# A helical minibinder against a Roseovarius DUF4440 protein

The target is a DUF4440 domain-containing protein from Roseovarius, and the binder is a 63-residue minibinder with two helices.

Target sequence: MADSVTDAIEARSLEFEAAFNAGDSAAVATLYAPDAAILPPGVTRIDGREKIAAFWAGAIESGLADLDLIAAEVIATGDSALDVGTLTLSAPGENGERVVVAAKYVVHWIQIDGIWHLHRDIWNLGQ

Starting design: DAPELFYRLFLLLVILDKLRRRIRELEEEGDEEGAEEVKKEYREYSEIFEEFAEEFEEWIEEQ

In silico complex, binder last:
Amino acid sequence: MADSVTDAIEARSLEFEAAFNAGDSAAVATLYAPDAAILPPGVTRIDGREKIAAFWAGAIESGLADLDLIAAEVIATGDSALDVGTLTLSAPGENGERVVVAAKYVVHWIQIDGIWHLHRDIWNLGQ
Amino acid sequence: DAPELFYRLFLLLVILDKLRRRIRELEEEGDEEGAEEVKKEYREYSEIFEEFAEEFEEWIEEQ
């Protein structure tokens, strides 16, 4: 029961990783609900798939890569789920070397027509 | 240029995170004067971050 919802959300997270790591910001955006929002650290929330795609395109084009999402906790009720986890990614350092950065996240997922989508997505740096 | 702007904001977030950790360390050691020096540095980087954040927010609104 909780295992099957957790498995479905983990599969969507793997699709997110694959799309991001392939540099496909449009594909990343399709994993979000049409009315989704992201809450990146330090800036106002960003609403809608078009702006979300632009955000992730900017992140990818700036050199962020090697995204690895690790879910720690999934709590589901009906068509809603809360996913708390961590991530690592790499970024270019000052001398062109790759440096690894860690962050933690909370994602609210909603199920639309049997498919789980990111609905609200917040993260900040740190372990 | 969006990629440069995104990278500058990201780099500043990393710097601010390191400064927050340093402040916490100094406070735990009881070094209040040292902590206040790092807080001044944090405020300076925060002001720079806010300038780039405003530019980023204007850019994202046009997307």

On the binder's first helix, F6 rests against target F55, G58, A59, S62 and L64, while F10 reaches target L64, L89, A91 and V101. On the second, F56 and I60 share target I46 and F55, and E57 hydrogen-bonds to the backbone of target T44. All structures and effects on binding described here are computed, not measured. Each variant is built on the running best, initially this design, and compared with it.

## 1. E57T, E61I and Q63N

Together, E57T, E61I and Q63N are predicted to be very harmful to binding. In the starting design, binder E57 lies against target V43 and T44, E61 grazes target K51, and Q63 touches target A54. The variant has no reliable bound structure, so its contacts are unknown. Threonine and isoleucine branch close to the backbone and suit helices less well than glutamate, which may contribute.

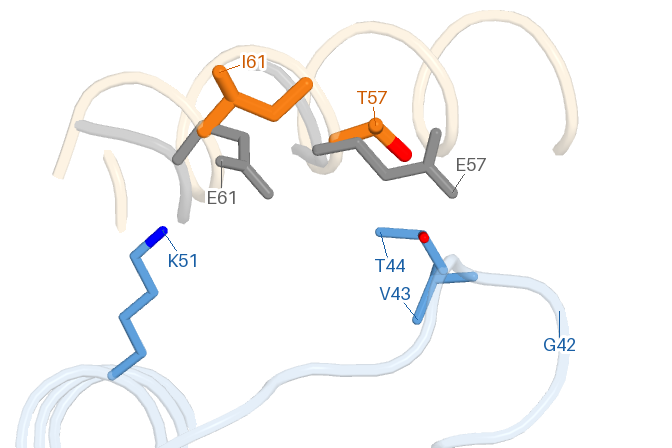
E57T and E61I near target G42, V43, T44 and K51, with old side chains in gray, new ones in orange and target residues in blue. Dashes in these pictures mark polar contacts in a single prediction; only those that persist from model to model count as bonds in the text.

## 2. L11R and F52Y

The variant with L11R and F52Y has higher predicted affinity than the running best. Binder L11 makes no lasting contact, whereas arginine, long and positively charged, forms a salt bridge with E94 on a target loop. Position 52 has no steady contact with either ring, and binder Y7 loses its hydrogen bond to the backbone of target P92. The salt bridge is the likeliest source of the gain, although it is not tested alone. Both substitutions are carried forward.

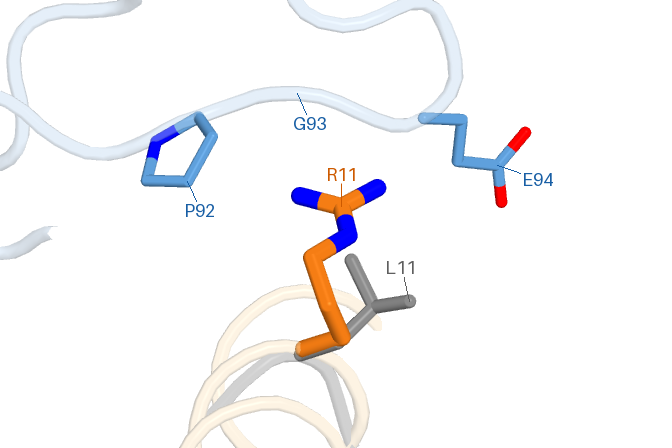
L11R beside target P92, G93 and E94.

## 3. D17K, E61R and Q63D

Applied to this binder, D17K, E61R and Q63D are predicted to be strongly detrimental. In the running best, binder D17 touches target L125, and E61 engages target K51 through a salt bridge and a backbone hydrogen bond. Arginine would bring like charges together there. That repulsion is plausible, but the variant cannot be placed with confidence and the other substitutions may matter too.

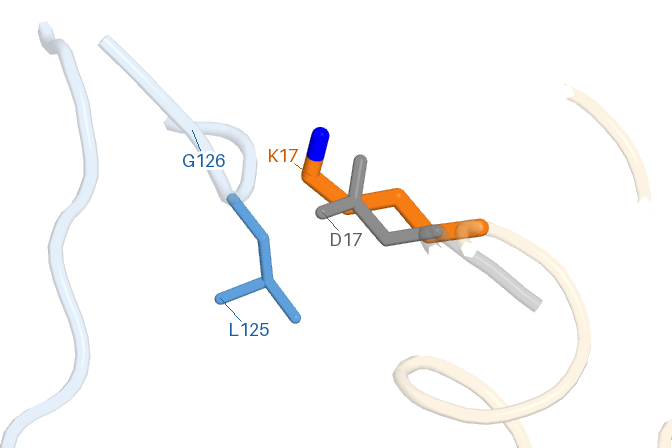
D17K near target L125 and G126.

## 4. F6W and F56M

The expected effect of F6W and F56M on affinity is a large loss. Binder W6 still lies against target F55, G58 and A59 and adds a hydrogen bond to the F55 backbone. M56 retains target V43 and F55 but loses I46. Elsewhere, binder E57 gains a hydrogen bond to target T44, and I60 meets target F55. These additions apparently fail to offset a poorer fit, whether from the larger ring at 6 or the missing ring at 56.

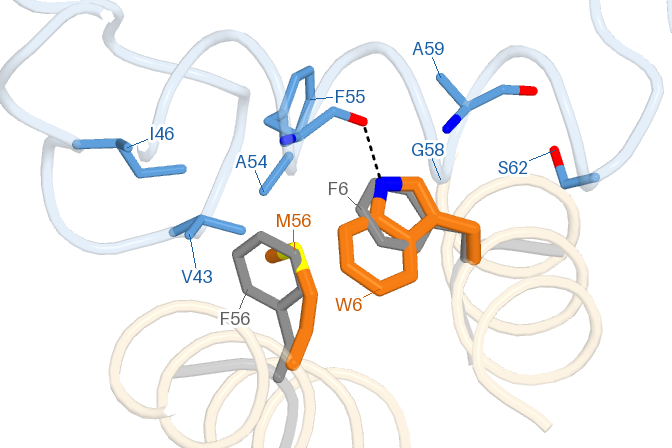
F6W and F56M among target V43, I46, F55, G58 and A59.

## 5. F6N, Y7H and Q63N

The prediction for F6N, Y7H and Q63N is a major setback. In the running best, binder F6 covers the target helix at F55, G58 and A59, while Y7 rests on target P92 and hydrogen-bonds to the G93 backbone. A small, polar asparagine seems a poor cover for that nonpolar patch, though no dependable bound structure emerges to confirm it.

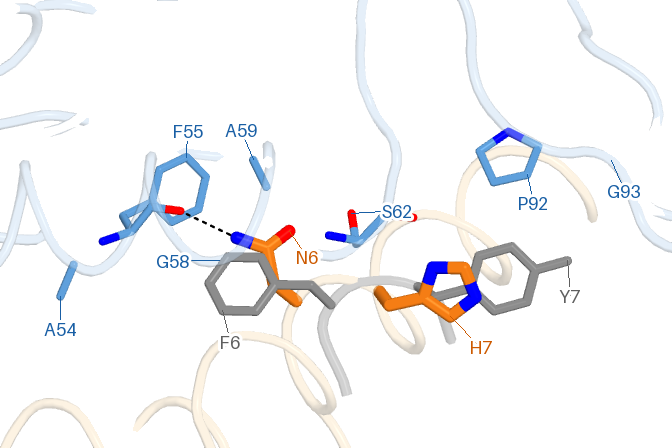
F6N and Y7H near target F55, G58, A59, P92 and G93.

## 6. D17L and E57V

For binding to the target, D17L with E57V is modelled as highly damaging. Leucine might seem a natural partner for target L125, which binder D17 touches, yet the variant finds no convincing placement. Valine, meanwhile, has no polar side chain to offer target T44. Either substitution could be responsible.

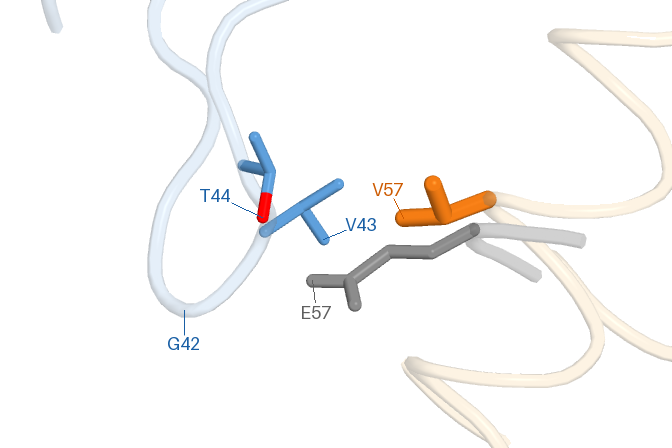
E57V near target G42, V43 and T44.

## 7. P3L and E61F

With P3L and E61F, computed affinity is far lower than that of the running best. Binder P3 ordinarily touches target E61, while the binder's own E61 pairs with target K51. Phenylalanine cannot form that salt bridge, which offers a possible explanation, but the variant's position on the target is too uncertain to test it.

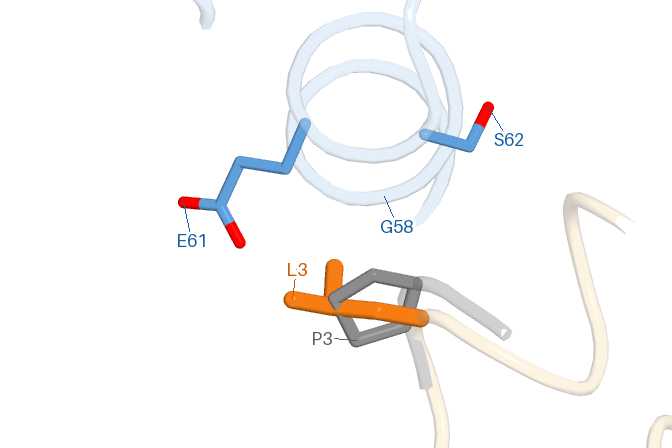
P3L near target G58, E61 and S62.

## 8. L13N and V14I

L13N and V14I together are predicted to be detrimental to binding. Binder N13 keeps leucine's contact with target P41 and adds a hydrogen bond to its backbone. I14 settles against target L125, which valine only brushes, and binder Y7 regains its bond to target P92. The contacts alone do not explain the decline. One possibility is that asparagine pays more for shedding water than its new bond returns.

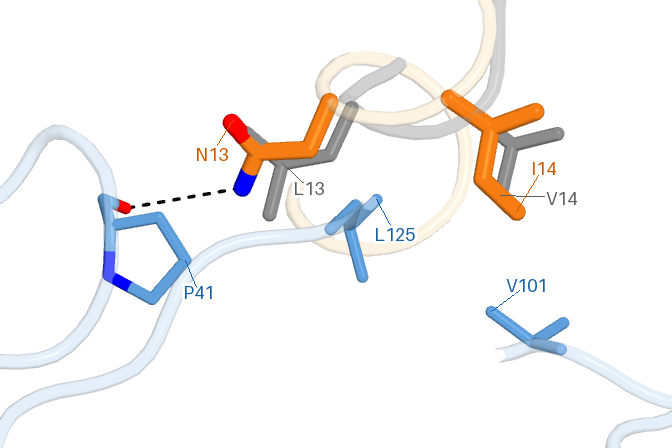
L13N and V14I beside target P41, V101 and L125.

## 9. F6W and V14F

The computed effect of F6W and V14F on affinity is severely detrimental. Binder W6 again hydrogen-bonds to the backbone of target F55 and covers F55, G58 and A59, now also reaching L64. F14, despite its size, only skims target L125. Tryptophan accompanies a large loss here as in variant 4, suggesting that it fits the site poorly, although it never appears alone.

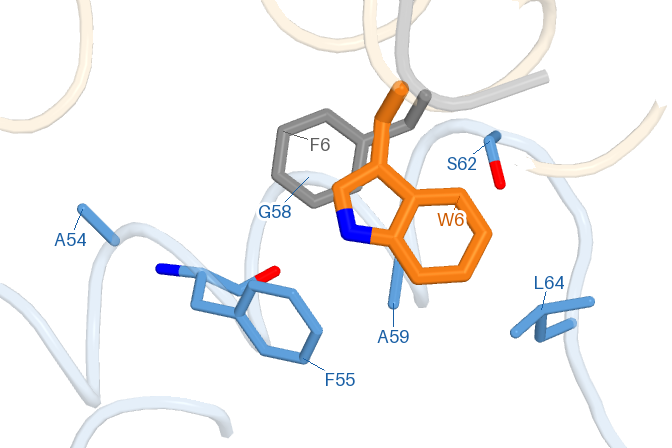
F6W among target F55, G58, A59 and L64.

## 10. R11N, E57Y and I60W

R11N, E57Y and I60W amount to a substantial predicted setback. Asparagine at binder position 11 cannot keep the salt bridge to target E94. Bulky rings also replace binder E57, which bonds to target T44, and I60, which fits against target I46 and K51. Lost charge pairing and crowding are both plausible, and there is no trustworthy bound structure to distinguish them.

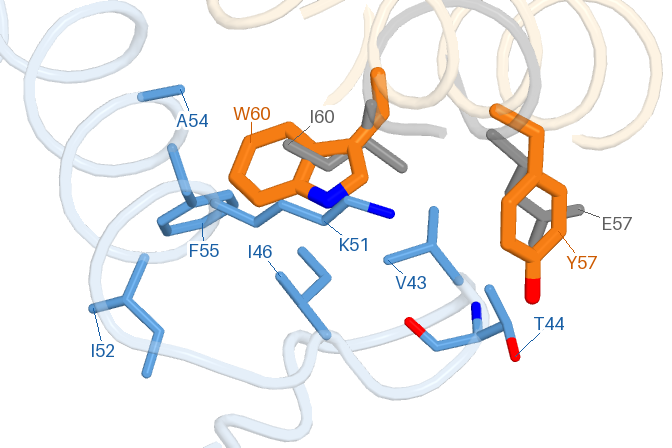
E57Y and I60W, laid onto the earlier design's pose, near target V43, T44, I46 and K51.

## 11. F10M and V14I

For binding to the target, F10M with V14I is predicted to be beneficial. Binder F10 spans target L64, L89, A91 and V101, whereas methionine keeps only L64. I14 now takes up target V101, and binder R11 gains contact with target G93. A flexible methionine may let its neighbors settle more comfortably. Since V14I also appears in the poorer variant 8, it evidently does not ensure a gain by itself. Both substitutions enter the running best.

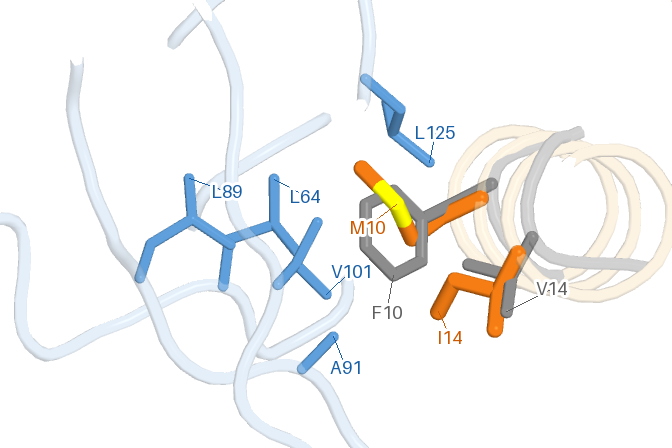
F10M and V14I among target L64, L89, A91, V101 and L125.

## 12. R11K and W59I

The variant with R11K and W59I has much lower predicted affinity, and no credible bound structure. Lysine preserves the charge of binder R11 but lacks the broad guanidinium group that can pair with target E94. Isoleucine offers less surface than binder W59 to lay over target A54. Either difference might matter.

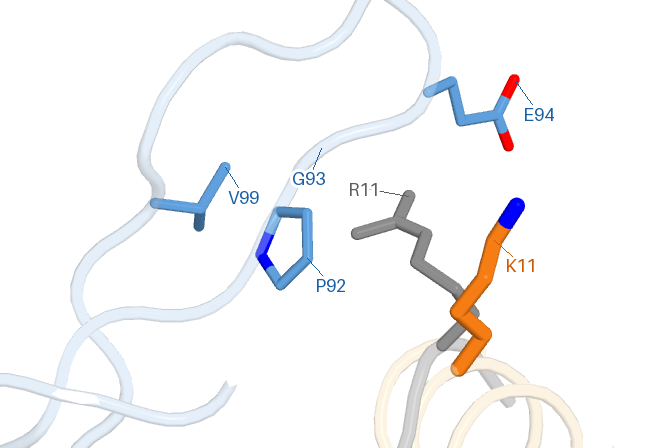
R11K near target P92, G93 and E94.

## 13. P3A and E51G

Applied to this binder, P3A and E51G are predicted to be roughly neutral. Binder A3 touches target E61 as proline does, and binder position 51 has no persistent contact before or after. The proline ring therefore seems dispensable, but the running best is unchanged.

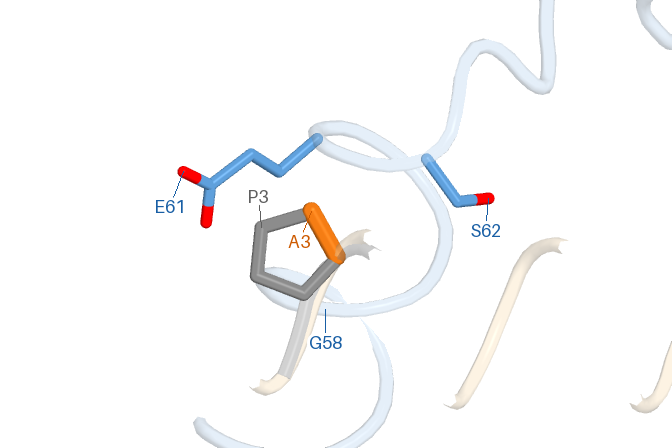
P3A beside target G58, E61 and S62.

## 14. P3A and F6I

The expected effect of P3A and F6I on affinity is detrimental. Binder A3 touches target E61 and S62. I6 meets target G58, A59 and S62 but no longer reaches F55, and binder Y7 loses its hydrogen bond to the target G93 backbone. Because P3A is tolerated in variant 13, F6I is the likelier cause, perhaps through the loss of contact between aromatic rings.

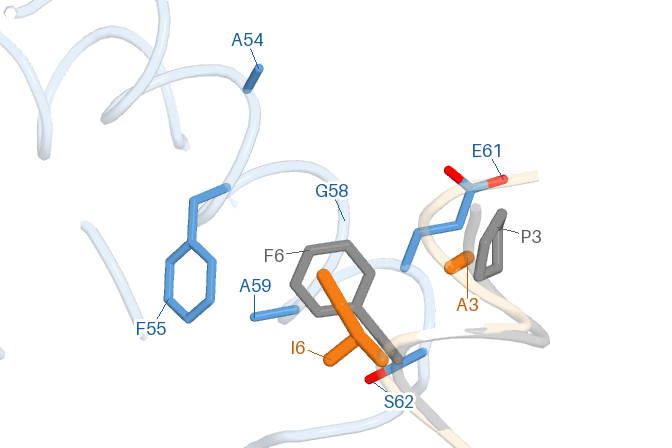
F6I and P3A beside target F55, G58, A59, E61 and S62.

## 15. L9M, E27R and E61D

In the prediction, L9M, E27R and E61D are an improvement. Binder M9 lightly touches target V43, where leucine has no steady contact, and position 27 stays out of the interface. D61 preserves both the negative charge and the backbone hydrogen bond to target K51, while binder E57 gains a hydrogen bond to target T44. These modest adjustments do not single out a cause. All three substitutions are carried forward.

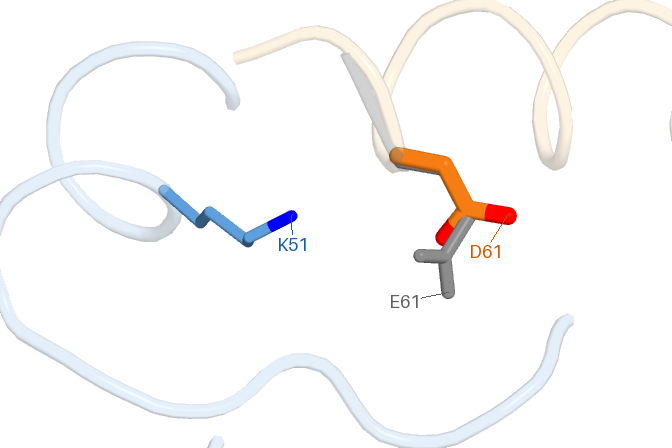
E61D beside target K51.

## 16. M9H and F49L

For binding to the target, M9H with F49L is predicted to be very harmful. Binder H9 rests on target V43 and hydrogen-bonds to the P41 backbone, and binder L13 gains target L125. However, L49 scarcely reaches target G42, which phenylalanine covers. Farther along the second helix, F56 loses target I46, E57 loses a hydrogen bond to target T44, and I60 loses its backbone bond to target K51. This loosening of the helix probably outweighs the gains.

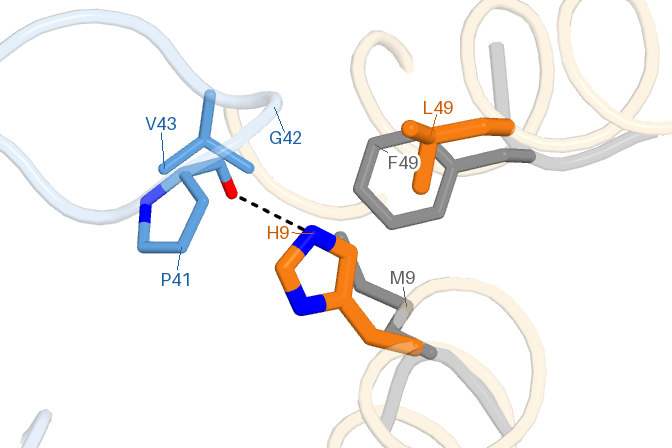
M9H and F49L beside target P41, G42 and V43.

## 17. P3M and F49Y

With P3M and F49Y, predicted affinity is similar to that of the running best. Binder M3 still touches target E61. Y49 keeps a ring over target G42, whose lack of a side chain leaves room for a flat partner, and adds a hydrogen bond to the P41 backbone. Binder L13 also gains target L125. The extra contacts bring no clear benefit, and neither substitution is kept.

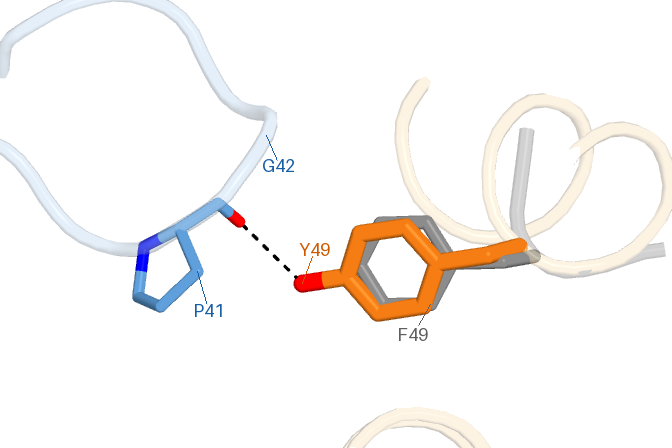
F49Y beside target P41 and G42.

## The final design

The best design overall is variant 15, which carries L9M, F10M, L11R, V14I, E27R, F52Y and E61D. It is predicted to bind far better than the starting design, with a confidently modelled interface.

Final sequence: DAPELFYRMMRLLIILDKLRRRIRELREEGDEEGAEEVKKEYREYSEIFEEYAEEFEEWIDEQ

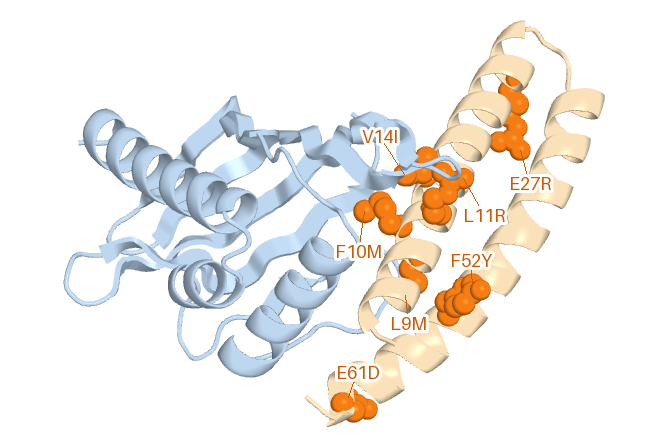
The whole final complex, with the target in pale blue, the binder in pale orange and side chains that differ from the start as orange spheres.

## What the target wants from a binder

Because the substitutions come in groups, preferences at individual positions remain inferences. On the binder's first helix, the predictions favor phenylalanine at 6 against target F55, G58 and A59, and arginine at 11 opposite target E94. They also favor moderately sized nonpolar side chains at 10, 13 and 14, facing target L64, P41 and V101 respectively. Position 3 tolerates alanine or methionine.

On the second helix, they favor an aromatic ring at 49 over target G42, with F56, W59 and I60 covering the surface formed by target V43, I46, K51, A54 and F55. Glutamate is preferred at 57 beside target T44, and an acidic residue at 61 near target K51.

The predictions argue against replacing F6 with tryptophan or the smaller residues tried, giving up E57, or making position 61 positive or hydrophobic. They also caution against trading nonpolar fit for an extra hydrogen bond, since new bonds to the target backbone from positions 6, 9, 13 and 49 all arise in variants with no predicted gain.